# A nanobody against a gammaproteobacterial prophage protein

The target, a prophage protein from Gammaproteobacteria or one domain of it: MIVPVDVNRDEHGYWTHPALTRSGCETPAELCYWLRTHGLECFVMTMRDEATEAFAAGFTDEAPDARGWLLEPPDNDGWFLGSVHDTSDGPVCYWFRNTTKA

The starting nanobody: QVQLVESGGGLVQAGGSLRLSCAASGFTVSTGRMWWYRQAPGKEREWVAAISAGDGTTWYADSVKGRFTISRDNAKNTVYLQMNSLKPEDTAVYYCNVVLNKNLFTTENYWGQGTQVTVSA

Computed backbone of the complex, before any changes:
Amino acid sequence: MIVPVDVNRDEHGYWTHPALTRSGCETPAELCYWLRTHGLECFVMTMRDEATEAFAAGFTDEAPDARGWLLEPPDNDGWFLGSVHDTSDGPVCYWFRNTTKA
Amino acid sequence: QVQLVESGGGLVQAGGSLRLSCAASGFTVSTGRMWWYRQAPGKEREWVAAISAGDGTTWYADSVKGRFTISRDNAKNTVYLQMNSLKPEDTAVYYCNVVLNKNLFTTENYWGQGTQVTVSA
């Protein structure tokens, strides 16, 4: 069972949940399989949409990253951070929630 | 086999215009974060303009805002930098850069070899 853990973002604002790191996922298909196997749903946020001013400020710096992104879950209903990482379209974060029935 | 080839540089008088091209191969330009940088002699490389993957949102450094325009032609797989109202301080080697996904969690940068722009009085 994947559980929330303490988040320790690096100097660029990135972080990945240890269970996701241990999974060895490298492709969207591998992630999709891993999420289903562990009973997780995933909500994706982009820095560009969620922290527009901080994202735009990053483009004026030589090393834009996720440092200025204040991470907030989509709602208060069981979400915990899965990752914050870079992509070709800027930083994104994954929020995980257990889909297991109560 | 990702490659970026800049062209269109040259000598131009102050107040003039140039259009730089960055021809891409080995990837589709709309899938990567594309940037123009420049480096003048004895100075650090500096960011000039950016165009996002997908929707093509653009950003500009304050020193060029209102004078330079970055654009993308997906049919020609090429990114452009239209430079108007050129000043001697715009003299530099101009580079294009792309950021592409390597895997789900990592990215990789690719650089062109650059094209010289010289602005004279």

In the starting model, CDR3 lay against target E26 and the stretch from H85 to S88, which CDR1 also reached. CDR2 and neighbouring tryptophans covered target R48, F55 and F59. Every structure and binding effect described here was computed, not measured. Numbering is sequential along each chain rather than by an antibody scheme, and "the parent" is the best design at the time.

## The loops facing target E26 and D86

Due to A53M+N103S, the predicted interaction was essentially undisturbed. Binder A53 had only grazed the target, and methionine found no lasting partner. Binder 103 traded contact with target E26 for a brush with C25, and binder R33 lost its salt bridge to target D86, at little net cost. The parent was kept.

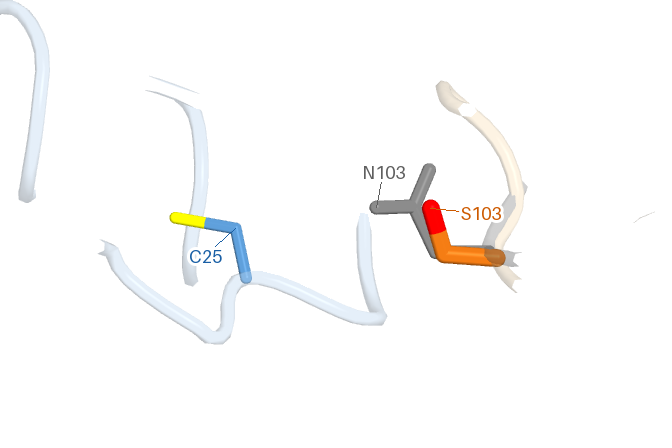
N103S near target C25, with the old side chain gray, the new one orange and target residues blue. Each close-up shows one of several predicted models, with close polar atoms joined by dashes; the discussion ignores those that don't recur across predictions.

What R33Q+T107Y produced was weaker predicted binding, with no reliable placement on the target. In the parent both side chains engaged target D86, through a salt bridge and a hydrogen bond respectively. Glutamine lacks the charge and tyrosine may be too large, but their effects could not be separated.

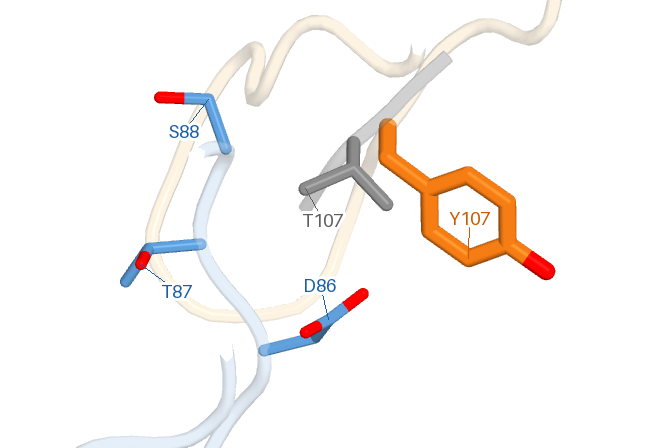
T107Y overlaid on the parent's pose, beside target D86, T87 and S88.

After A53K+N103K, the binder was expected to bind far more loosely, and its position became uncertain. The lysines replaced residues near target R48 and E26, respectively. Since both positions had tolerated neutral replacements, added charge or length may have been responsible. Neither lysine mutant nor salt-bridge logic settled which position mattered, and the parent stayed.

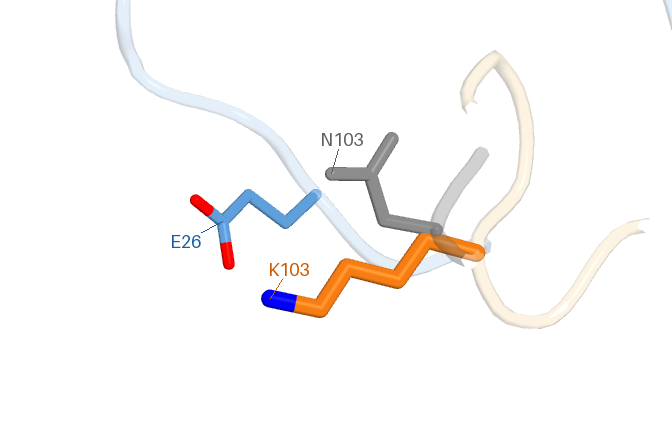
N103K overlaid on the parent's pose, beside target E26.

## The polar contacts at target R48, D86 and S88

D55S left the modelled interaction about as strong as before and was not adopted. The salt bridge to target R48 disappeared, while binder R33 reached target P64 and the backbone of binder F105 hydrogen-bonded to target T16. The bridge therefore seemed dispensable.

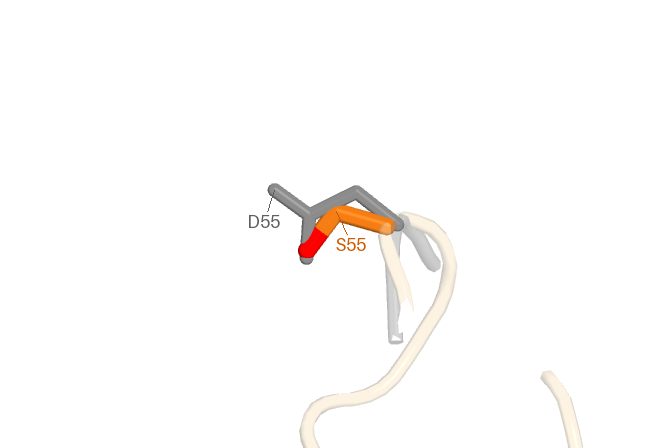
D55S, with no target residue near enough to be drawn.

D55S+N101R produced far weaker predicted binding and no dependable complex. Because D55S alone was neutral, arginine was the likely cause. Binder N101 had hydrogen-bonded to both the backbone and side chain of target S88, a close fit that a long cation probably could not reproduce.

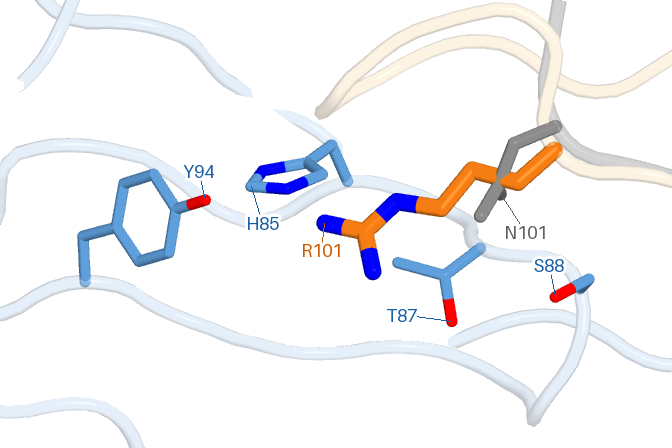
N101R overlaid on the parent's pose, among target H85, T87, S88 and Y94.

After T107I, predicted binding fell sharply, and the binder could not be placed with confidence. Threonine had rested against target D86 and T87 and hydrogen-bonded to D86. Isoleucine is also branched but has no hydroxyl, so it presumably left that carboxylate facing hydrocarbon.

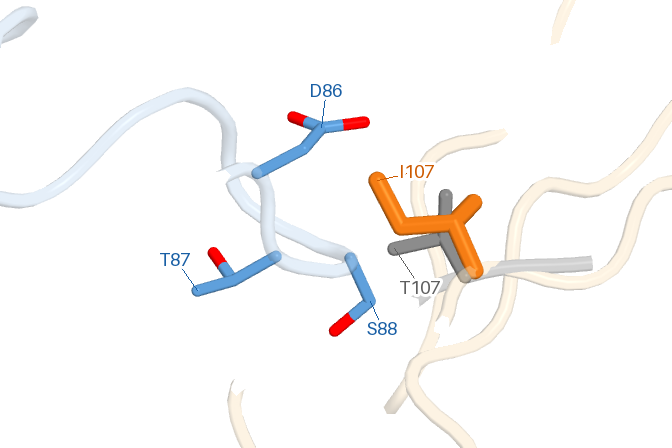
T107I overlaid on the parent's pose, beside target D86, T87 and S88.

Due to T31N+N101L, the predicted interaction was undermined, and no convincing arrangement emerged. Binder T31 had bonded to target S88 through its backbone, which asparagine could in principle still do. Leucine cannot make the side-chain hydrogen bonds of binder N101, making it the likelier, though unproven, culprit. The starting design remained the parent.

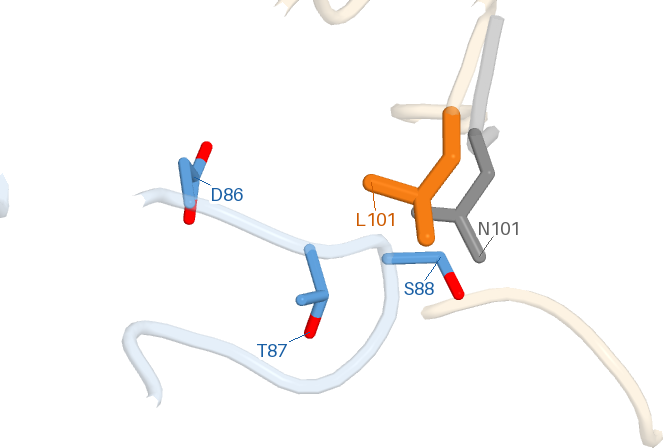
N101L overlaid on the parent's pose, beside target D86, T87 and S88.

## CDR2 and the target's helical face

S52G+W59I produced little change in predicted binding. Glycine gave up the hydrogen bond to target R48. The binder's tryptophan had covered target R48, F55 and F59, whereas isoleucine reached only F59. This edge apparently tolerated trimming.

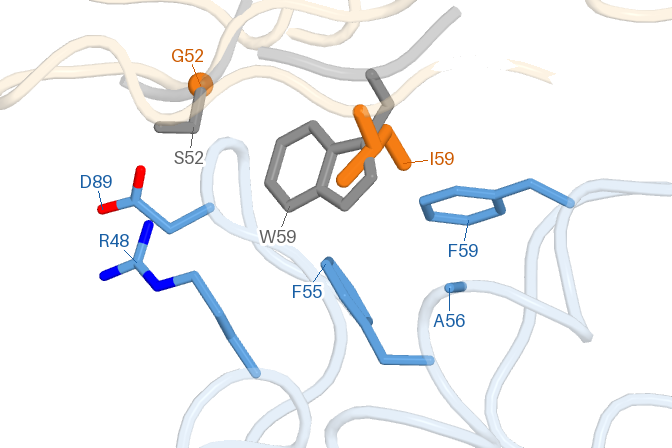
S52G+W59I with target R48, F55, A56, F59 and D89.

After W59F, the binder was predicted to bind much as before. The smaller ring left target R48 but kept target F55 and F59 and added A56, so a nonpolar side chain seemed sufficient here. Neither this mutant nor the previous one replaced the parent.

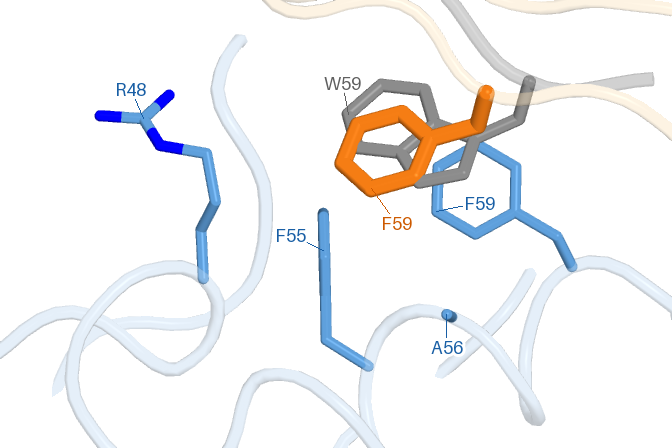
W59F with target R48, F55, A56 and F59.

## CDR3 and its neighbours

Due to N101D+N103S, the modelled interaction was reinforced, and this mutant became the parent. Aspartate kept the hydrogen bonds to target S88, serine only skimmed target E26, and binder T57 gained a hydrogen bond to target R48. A carboxylate of asparagine's size may accept those bonds more strongly, although D101 was never tested alone.

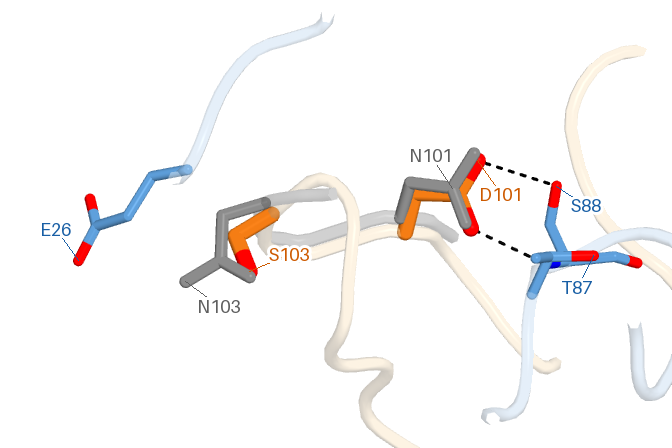
N101D+N103S with target E26, T87 and S88.

R33K+L104V produced weaker predicted binding and was dropped. Lysine lost arginine's salt bridge to target D86 and backbone bond to S88. Valine kept the backbone bond to target E26 and added one to H85, but no longer reached target L31, which binder F105 now touched. Either shorter side chain could have been responsible.

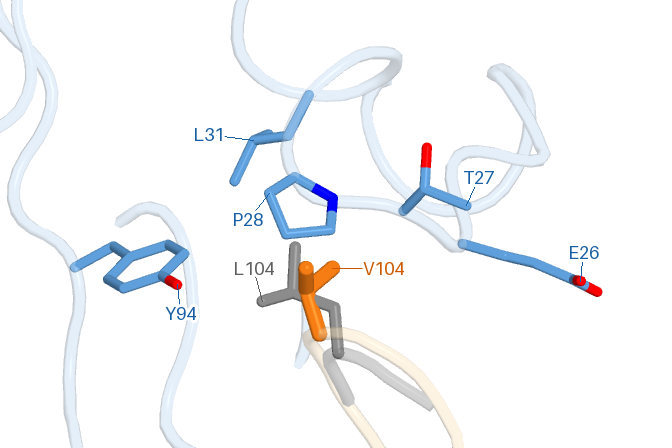
L104V with target E26, T27, P28, L31 and Y94.

After S52N+T107S, the binder was expected to bind more loosely, so the parent stayed. Asparagine gained a hydrogen bond to target D89, but binder D55 and T57 both let go of target R48. Serine still bonded to target D86 but lost threonine's snug contact with D86 and T87. New contacts elsewhere in CDR3 apparently did not compensate.

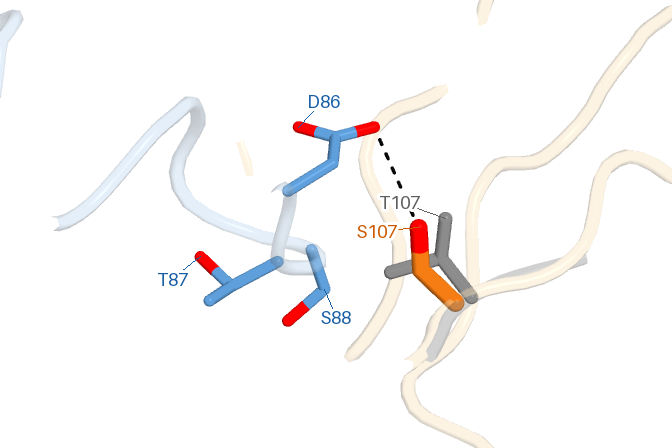
T107S with target D86, T87 and S88.

F105N severely undermined the predicted interaction, leaving no trustworthy model of the complex. Phenylalanine had nestled among target L20, C25, H85 and Y94. A small polar amide would fill that largely nonpolar pocket poorly, which suggested that the ring was an anchor.

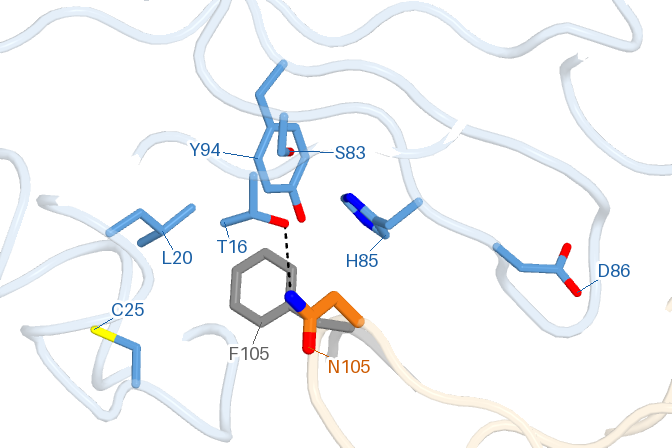
F105N amid target T16, L20, C25, S83, H85, D86 and Y94.

R33H+S52N produced far weaker predicted binding and an unresolved placement. Histidine was unlikely to preserve arginine's salt bridge to target D86, and asparagine replaced a serine that only brushed target R48 and D89. S52N had also appeared in an earlier weakened mutant, so the blame could not be assigned. The parent was unchanged.

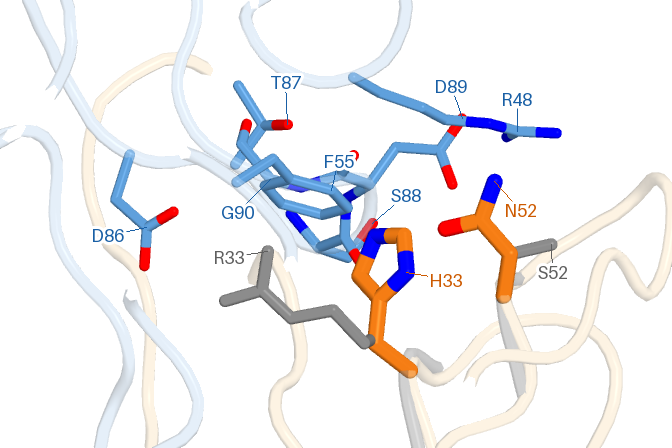
R33H+S52N overlaid on the parent's pose, with target R48, F55 and D86 through G90.

## The nonpolar contacts of CDR1 and CDR3

After R33F+L100R, the binder was predicted to bind tighter, and both substitutions were carried forward. Phenylalanine gave up the bridge to target D86 and lay against target F55, S88 and D89, while binder 100 only grazed target S88 before and after. Aromatic contact plausibly repaid the lost charge, though neither substitution was isolated. The gain came despite binder A50 leaving target F59 and binder E44 approaching the like-charged target D61.

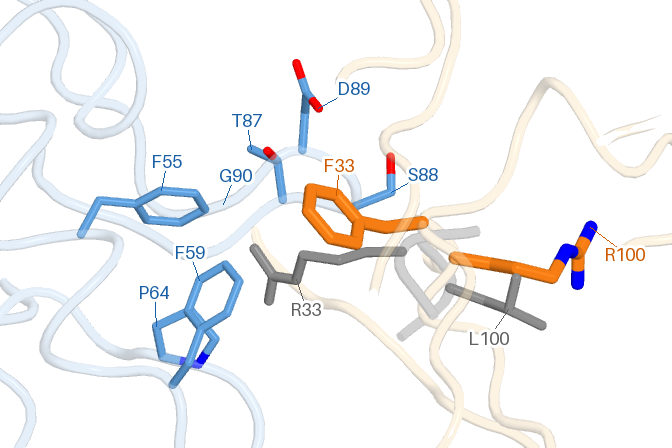
R33F+L100R with target F55, F59, P64 and T87 through G90.

Due to W35I, the predicted interaction was greatly reinforced, giving a new parent. Tryptophan had leaned on target F59 and P64, whereas isoleucine touched A63. Binder F33 shifted from target D89 to F59, binder Y37 and R45 hydrogen-bonded to the backbones of target A63 and D61, respectively, and binder E44 moved away from D61. Removing the bulky indole probably let the framework settle against this target loop.

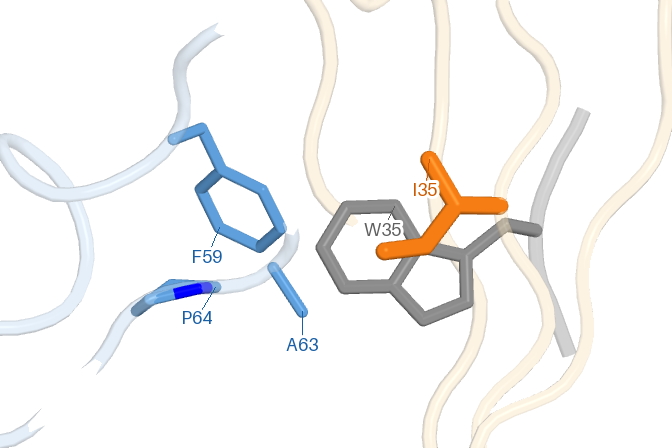
W35I with target F59, A63 and P64.

L104T+F105T produced far weaker predicted binding, with no credible docking, and was discarded. Leucine had covered target E26, T27, P28 and L31, and phenylalanine had filled the neighbouring pocket. Small, polar threonines presumably filled neither site, consistent with F105N.

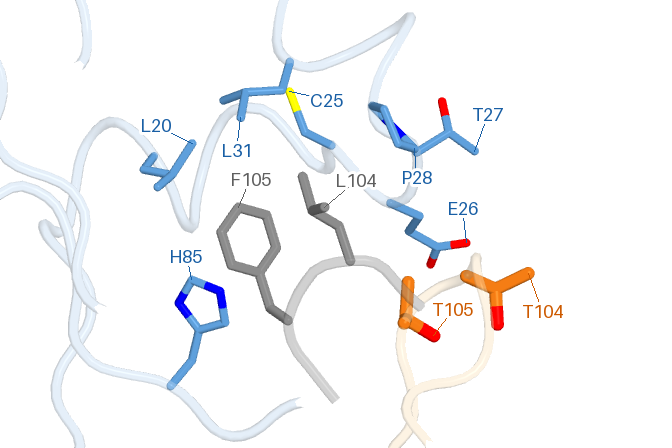
L104T+F105T overlaid on the parent's pose, with target L20, C25, E26, T27, P28, L31 and H85.

## What the target wants

The best design carried R33F+W35I+L100R+N101D+N103S, and its confidently modelled complex was predicted to bind far better than the starting one.

Its sequence: QVQLVESGGGLVQAGGSLRLSCAASGFTVSTGFMIWYRQAPGKEREWVAAISAGDGTTWYADSVKGRFTISRDNAKNTVYLQMNSLKPEDTAVYYCNVVRDKSLFTTENYWGQGTQVTVSA

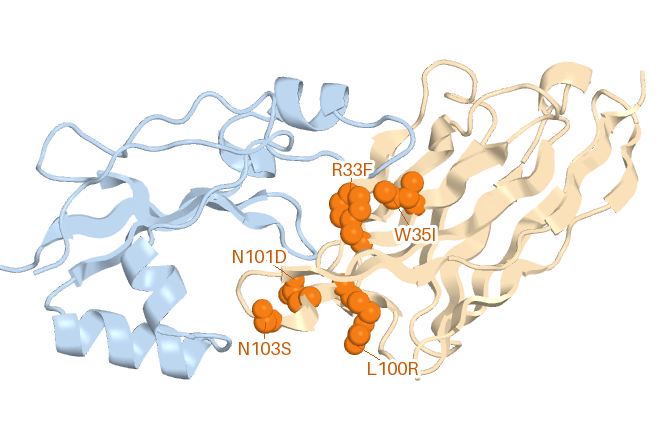
The final complex, with the target pale blue, the binder pale orange and side chains that differ from the start as orange spheres.

The predictions favor a hydrophobic CDR3 tip, with binder F105 in the pocket of target L20, C25, H85 and Y94, and binder L104 against target P28 and L31. They favor compact polar residues beside it: aspartate at binder 101 for target S88, and threonine at 107 for target D86 and T87.

Across the interface, they favor phenylalanine at binder 33, modelled alongside R100, against target F55 and F59. Isoleucine rather than tryptophan at binder 35 appears to let the framework meet the target loop from T60 to A63. Binder 55 and 59 look more forgiving.

The changes to avoid, on these predictions, are small polar residues at binder 104 and 105, arginine or leucine at 101, loss of threonine at 107, and paired lysines at 53 and 103.